Substitutions in a minibinder against a Desulfovibrio SRPBCC domain-containing protein

Target sequence, possibly a single domain of the protein: MSGLFSHIMERTITVEATPWTLWKVLTEFSGYGSWNALYPEAEGAPRVGADIDAFVRLVSDKPMRTTLRVLAAEHSKELVWMARYALPGFLDMTHCFIIAPVDRYGSRFTHGIRVSGILTPLYAKALRNVAEPNLERMTQSLKARAEARR

Starting binder: NSDEKLDKLEIKLSKLLNEGNQEGQDYLQKEFGDEVAKSVVDDVMKTATTAVDVADKLIEFVDKRFPDANKYKKEFLDILEAFKKVNQ

Backbone model:
């Protein structure tokens, strides 16, 4: 039953920008409204234990206000945050971002969302039809924005 | 159509679970507690094999655990019942 209560979406791309540049685009939350289809608004700090006040297009294209708790933040390497909806174990969303250098001027960017909990099956269609395309849009827009800055 | 009905139900469920509905969240936290929530989660994860199974088990749990009516219980149950109809 591992697939019934867990939905994982992941993207890996090569970006022609340094890990530092990627980190800046990723953590400049005030700029999300100009490029980020998955998180149209966000405010906070990329610091472990901080709460980011955000909006997310996870199960509907109408954004849902969401508090993201930062679980990991290693500059230019790793960012992880999570949201918990309803009660513990009901509906959790975790977004992990991994940045690694590829060569002198490039990076490999991997990020993924895991949605888990007993309410996950009720959202299976929305995760495929809303979250997945918005994650893809976020991935491509992050690449474009980072490469424009180099 | 049934795709549009499901989309609307998922929006209603998300709105019900939205942290902006503080009265509903306060009620759930007070009535469930961590140990009751864990028990429900464990039971559903052990026994449910489909999304309709999950809806059935949540309906049964909510009816048994919260015998008194209130607007959040009624709305949650209505969403789960409608979800079953769309997926059956």
């Amino acid at each position: 039953m591992s697939g019934l209560f867990s939905h994982i979406m992941e993207r890996t791309i090569t970006v022609e920008a340094t890990p530092w540049t990627l980190w800046k685009v990723l953590t400049e939350f005030s700029g999300y409204g100009s490029w980020n289809a998955l998180y149209p608004e966000a405010e906070g700090a990329p610091r472990v234990g901080a709460d980011i006040d955000a909006f997310v297009r996870l199960v509907s294209d109408k954004p849902m206000r969401t508090t993201l708790r930062v679980l990991a933040a290693e500059h230019s390497k790793e960012l992880v945050w999570m949201a918990r909806y309803a009660l513990p174990g009901f509906l959790d969303m975790t977004h992990c971002f991994i940045i690694a250098p590829v060569d002198r001027y490039g990076s490999r960017f991997t990020h993924g969302i895991r949605v888990s909990g007993i309410l996950t099956p009720l959202y299976a269609k929305a995760l495929r039809n809303v979250a997945e395309p918005n994650l893809e849009r976020m991935t491509q827009s992050l690449k474009a924005r980072a490469e424009a800055r180099r | 159509n049934s795709d549009e009905k499901l989309d609307k139900l998922e929006i209603k469920l998300s709105k019900l679970l939205n942290e902006g509905n503080q009265e509903g969240q306060d009620y759930l936290q007070k009535e469930f507690g961590d140990e009751v929530a864990k028990s429900v989660v464990d039971d559903v994860m052990k026994t449910a094999t489909t999304a309709v199974d999950v809806a059935d088990k949540l309906i049964e749990f909510v009816d048994k655990r919260f015998p008194d009516a209130n607007k959040y219980k009624k709305e949650f149950l209505d969403i789960l019942e409608a979800f079953k109809k769309v997926n059956q």

All structures and binding outcomes here were predicted from modeled interfaces, and none was measured.

Trial 1. Binder Val41, which lay against target Gly89, Phe90 and Ile118 from helix 2, was changed to Lys. The variant scored far below the starting design, and the model could not place it reliably. A long, charged side chain was probably hard to accommodate in this nonpolar patch.

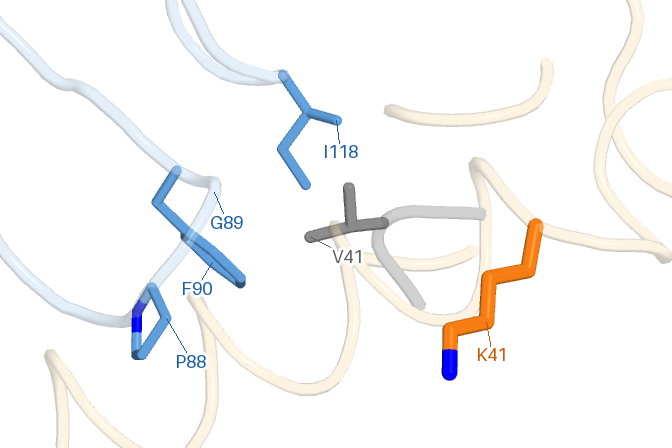
Val41 to Lys, overlaid on the earlier pose near target Gly89, Phe90 and Ile118, with the old side chain gray, the new one orange and target residues blue. The close-ups each come from a single predicted structure, whose polar contacts are dashed; a bond that most other predictions lack is treated as absent in the text.

Trial 2. Two substitutions were made in binder helix 4: Leu80 to Pro and Phe83 to Trp. Leu80 had grazed target Leu122, and Phe83 had rested on it. Predicted binding was greatly reduced, leaving no dependable pose. Proline may have disrupted the helix, or the larger indole may have crowded Leu122.

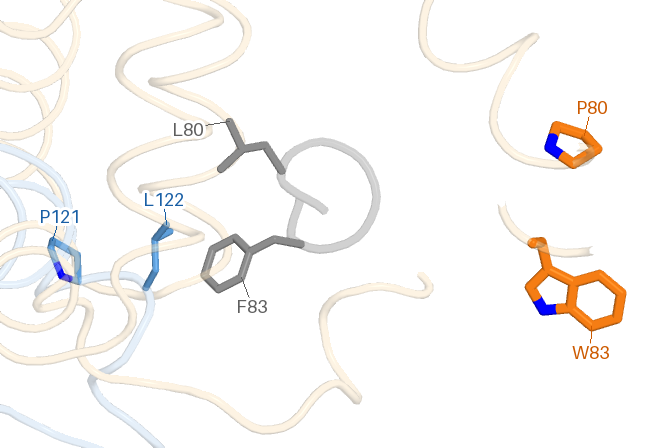
Leu80 to Pro and Phe83 to Trp, overlaid on the earlier pose beside target Pro121 and Leu122.

Trial 3. The binder's Glu10 to Lys was paired with Phe83 to Leu, replacing side chains that met target Tyr123 and Leu122, respectively. The calculation strongly disfavored the pair and gave no trustworthy complex. A positive charge near target Lys125 and the loss of an aromatic ring were both plausible causes.

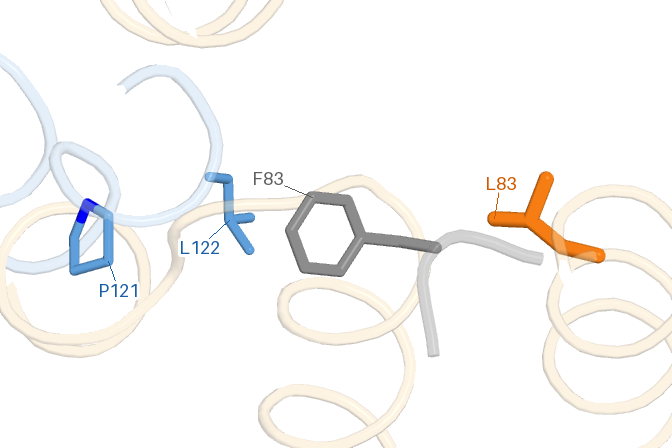
Phe83 to Leu, overlaid on the earlier pose beside target Pro121 and Leu122.

Trial 4. Binder Asp3, which touched target Lys125 from the start of helix 1, became Arg. This design came out behind in the prediction, with its position on the target uncertain. Reversing the charge probably turned an attraction to Lys125 into a repulsion.

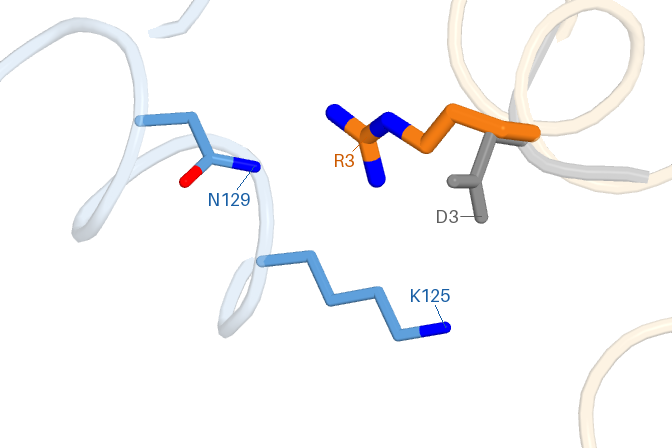
Asp3 to Arg, with target Lys125 and Asn129.

Trial 5. Leu13 to Met and Leu80 to Val were combined in the binder. Leu13 had nestled against target Leu122 and Tyr123, while Leu80 only brushed Leu122. By the model, the variant was much less likely to bind, and no clear arrangement emerged. Both replacements were hydrophobic, so shape or the packing of the binder's own helices may have mattered.

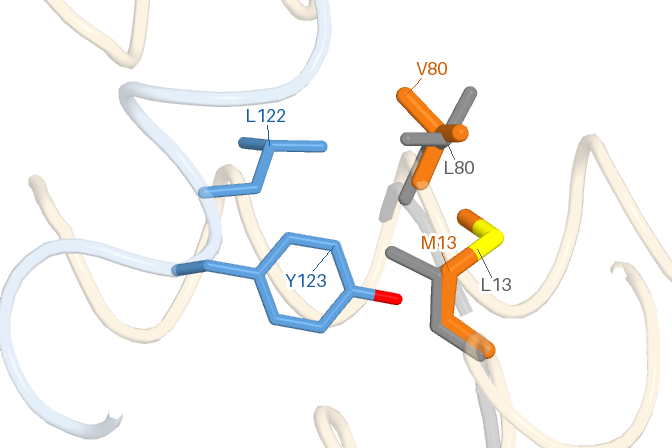
Leu13 to Met and Leu80 to Val, with target Leu122 and Tyr123.

Trial 6. The binder received Ser14 to Ala and Met45 to Phe. Ser14 had hydrogen-bonded to target Tyr123 through both backbone and side chain, and Met45 had lain against target Phe5 and Ile118. The result scored below the running best, still the starting design, and lacked a reliable pose. Either the missing hydroxyl or a rigid ring in place of flexible methionine could have been responsible.

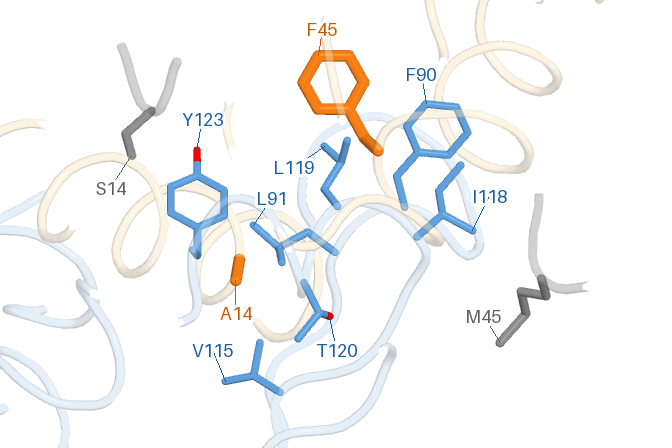
Ser14 to Ala and Met45 to Phe, overlaid on the earlier pose, with target residues including Phe90, Ile118 and Tyr123.

Trial 7. Binder Val54 to Tyr, in helix 3, accompanied Phe83 to Ile. The original residues contacted target Phe5 and Leu122, respectively. The pair fell far behind in the prediction, and its docking was unresolved. Tyrosine may have been too bulky for the valine's space, or isoleucine a poor substitute for the flat ring.

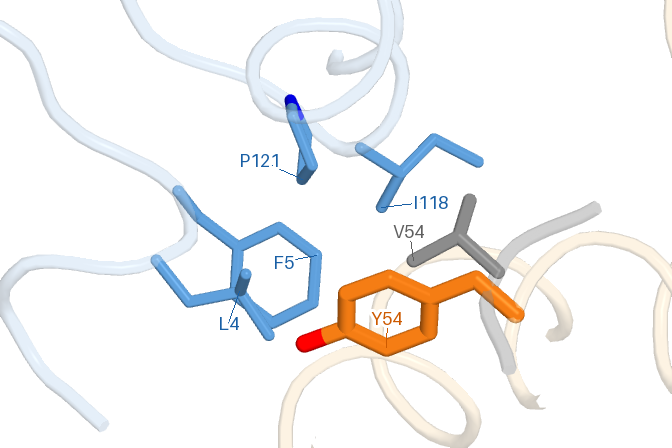
Val54 to Tyr, overlaid on the earlier pose near target Leu4, Phe5, Ile118 and Pro121.

Trial 8. Glu10 to Asp shortened a binder side chain that touched target Tyr123, and Thr50 to Val altered a loop residue that skimmed target Leu4. Predicted binding dropped sharply, and the model settled on no convincing complex. Aspartate kept the charge but has less reach and forms helices less readily, which may have mattered, although the loop substitution could equally have contributed.

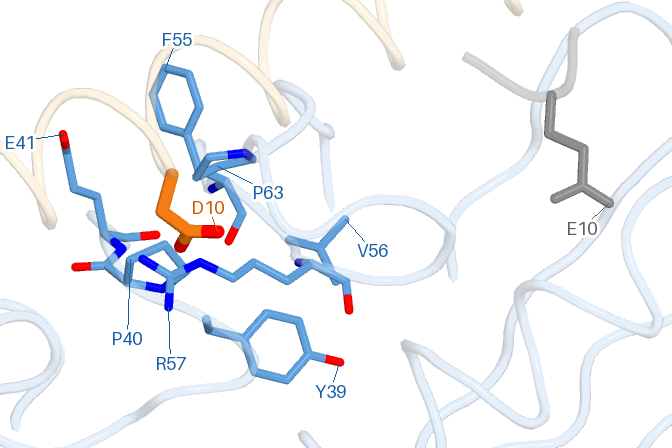
Glu10 to Asp, overlaid on the earlier pose, with target residues including Tyr39, Phe55 and Arg57.

Trial 9. Binder Asp34, in helix 2 and only marginally in contact with target Pro88, was replaced by Val. The calculation disfavored the substitution and left the pose in doubt. So faint a contact did not explain the result. Aspartate often stabilizes the beginning of a helix and may have done so here.

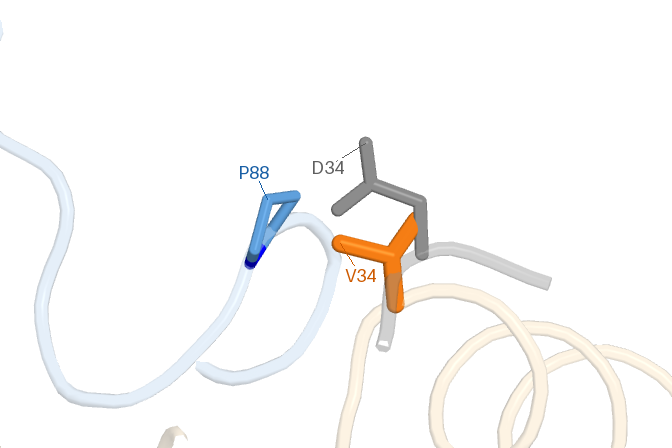
Asp34 to Val, with target Pro88.

Trial 10. Phe83 to Tyr added a hydroxyl to the binder ring resting on target Leu122. Predicted binding was improved, and the variant became the running best. Tyr83 kept that contact and hydrogen-bonded to the backbone of target Pro121, while binder Val54 also reached Leu122. The gain probably came from adding a polar bond while preserving the ring's shape. Trp, Leu and Ile did not preserve it, but none had been tested alone.

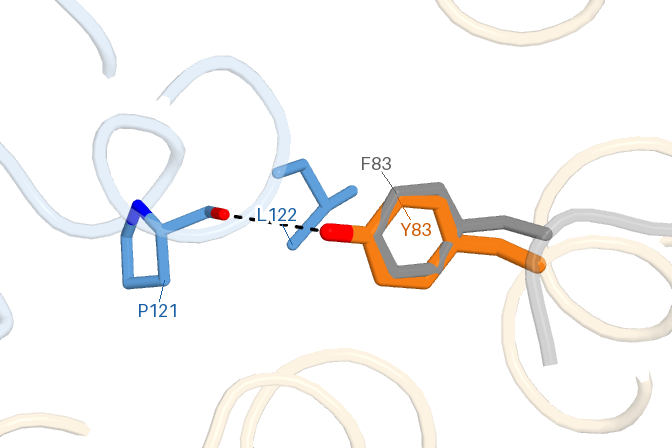
Phe83 to Tyr, with target Pro121 and Leu122.

Trial 11. The binder took Gln29 to Met and Ala48 to Phe. Gln29 had lightly touched target Ala86 and Leu87, and Ala48, in a loop, had just reached target Leu4 and Phe5. The variant scored far below the running best and could not be positioned with confidence. The phenyl ring may have lacked room, or the glutamine's polar amide may have been useful beside the target's loop.

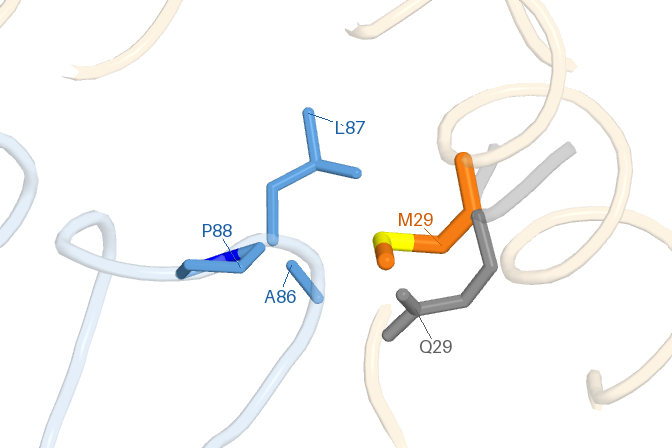
Gln29 to Met, with target Ala86, Leu87 and Pro88.

Trial 12. Binder Asn18, lying against target Tyr85 from helix 1, was changed to Phe. The design came out ahead in the prediction and was carried forward. Phe18 contacted target Met64, Tyr85, Ala86, Leu91 and Tyr123, although binder Val54 lost its contact with target Leu122. The ring appeared to fill a hydrophobic, partly aromatic site that the small amide had left largely unused.

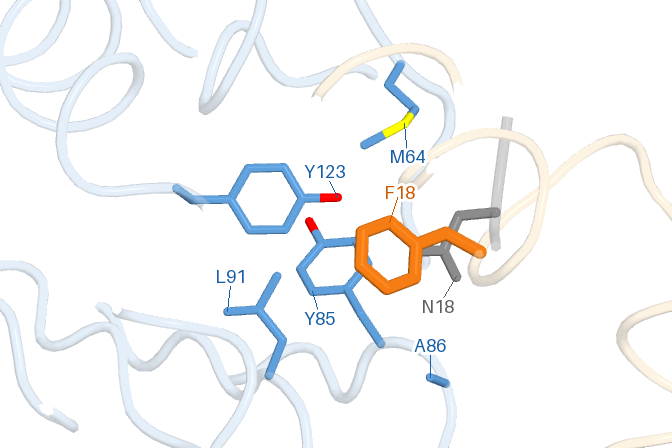
Asn18 to Phe, with target Met64, Tyr85, Ala86, Leu91 and Tyr123.

Trial 13. Gln22 to Met and Ala51 to Lys were introduced together. Binder Gln22 had no persistent target contact, whereas Ala51 sat against target Pro121. The calculation strongly favored the pair, and both were kept. Yet Met22 only grazed target Arg65, and Lys51 only brushed target Leu4, Pro121 and Ala124. Elsewhere, binder Glu10 and Gln25 gained hydrogen bonds to the backbones of target Ala126 and Ala86, respectively. Gln25 also met target Tyr85, while binder Phe18 lost contact with target Tyr123. Helix 1 may have seated more favorably, but neither substitution could be credited alone.

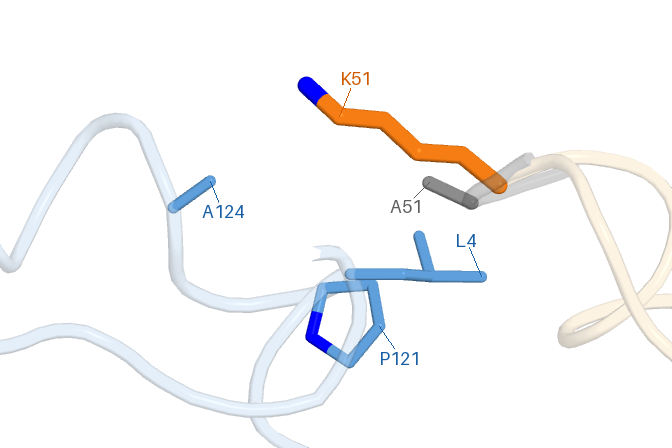
Ala51 to Lys, with target Leu4, Pro121 and Ala124.

Trial 14. Binder Glu4, which had no lasting target contact, became Gln, and Asp34, at the fringe of target Pro88, became Glu. Predicted binding was reduced. Neither position changed its contacts, but binder Gln25 lost its packing and hydrogen bond with target Ala86, while binder Leu58 gained contact with target Leu119. The effect was probably indirect. As in trial 9, it was compatible with a structural role for Asp34, though Gln4 could also have been the cause.

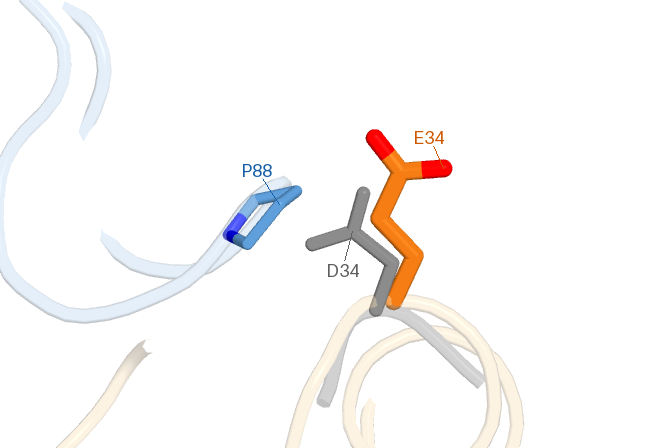
Asp34 to Glu, with target Pro88.

Trial 15. Asn21 to Leu was combined with Val41 to Thr. Binder Asn21 had made no regular target contact, and Val41 lay on target Gly89, Phe90 and Ile118. By the model, this variant was more likely to bind, and it became the running best. Leu21 reached target Ala86, and Thr41 retained the valine's partners. Target Lys125 traded contacts with binder Asp3 and Leu6 for ones with Glu10 and Ile11, forming a salt bridge with Glu10, which left target Tyr123. The added packing and ion pair may both have helped. Threonine, uncharged and shaped like valine, seemed to be tolerated where lysine had not been.

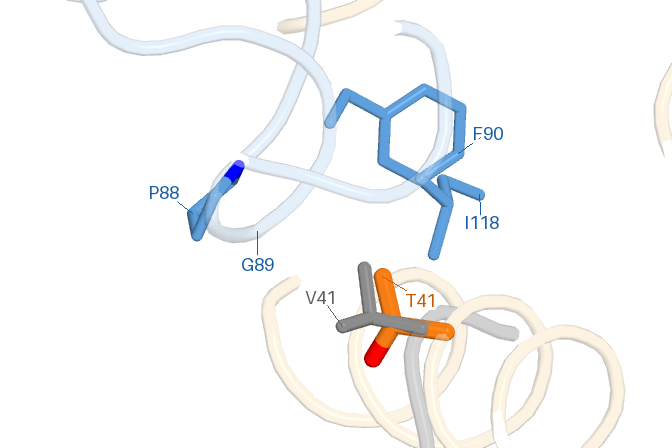
Val41 to Thr, with target Pro88, Gly89, Phe90 and Ile118.

Trial 16. Binder Phe18 was changed to Val. In the running best, it contacted target Val59, Met64, Tyr85, Leu91 and Tyr123, and its backbone hydrogen-bonded to Tyr123. The variant scored far below that design. Val18 kept the hydrogen bond and the other contacts but no longer reached Tyr85 or Leu91, and binder Glu19 lost contact with target Met64. Together with the asparagine comparison, this suggested that the site needed a large nonpolar side chain.

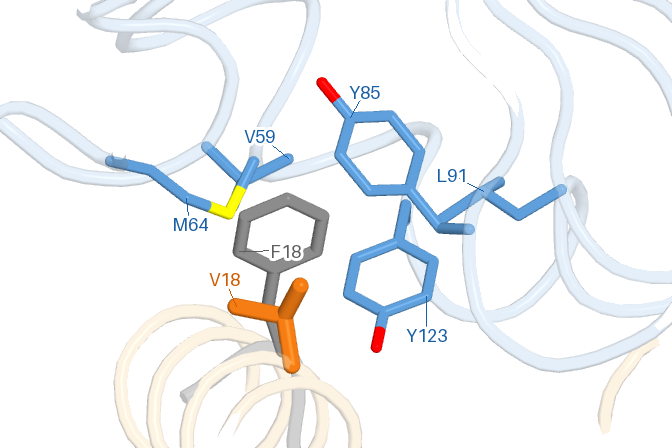
Phe18 to Val, with target Val59, Met64, Tyr85, Leu91 and Tyr123.

The best design overall came from trial 15 and scored far above the start, with a confidently predicted interface. It carried Asn18 to Phe, Asn21 to Leu, Gln22 to Met, Val41 to Thr, Ala51 to Lys and Phe83 to Tyr.

Final binder: NSDEKLDKLEIKLSKLLFEGLMEGQDYLQKEFGDEVAKSVTDDVMKTATTKVDVADKLIEFVDKRFPDANKYKKEFLDILEAYKKVNQ

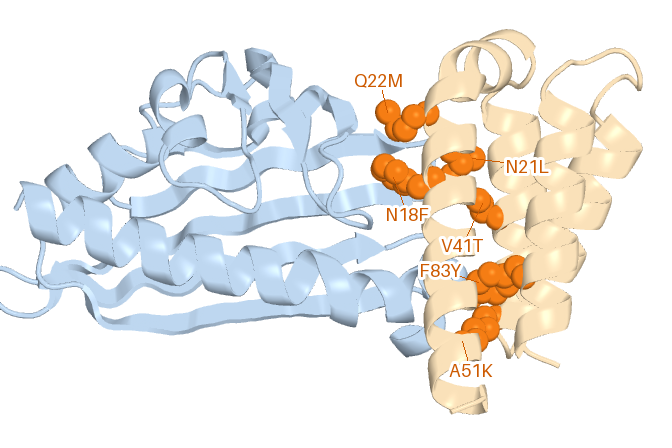
The final complex, with the target pale blue, the binder pale orange and side chains that differ from the start as orange spheres.

The predictions favored a largely hydrophobic interface with selected polar contacts. The clearest preferences, each isolated by a single substitution, were Phe at binder position 18, amid target Met64, Tyr85, Leu91 and Tyr123, and Tyr at 83, on target Leu122. The hydrogen bond from Tyr83 did not persist in the final model, so the reason for that preference remained tentative. Compact, uncharged side chains at binder 41 and 54, along with Val44 and Met45, covered the patch formed by target Phe5, Phe90 and Ile118.

Target Lys125 was best matched by acidic residues, and binder Asp7 and Glu10 both formed salt bridges with it in the final model. Binder Gln25 and Gln29 hydrogen-bonded to the backbone of target Ala86, and binder Ser14 to that of target Leu122. Leu21, Met22 and Lys51 in the binder were supported only as members of pairs, and Lys51 sat close to the like charge of target Lys125.

The calculations argued against Arg at binder position 3, Lys at 41, Val at 18 and replacement of Asp34. With less certainty, because these came in pairs, they also discouraged proline in helix 4, bulky rings at 45, 48 or 54, and Trp or aliphatic residues at 83.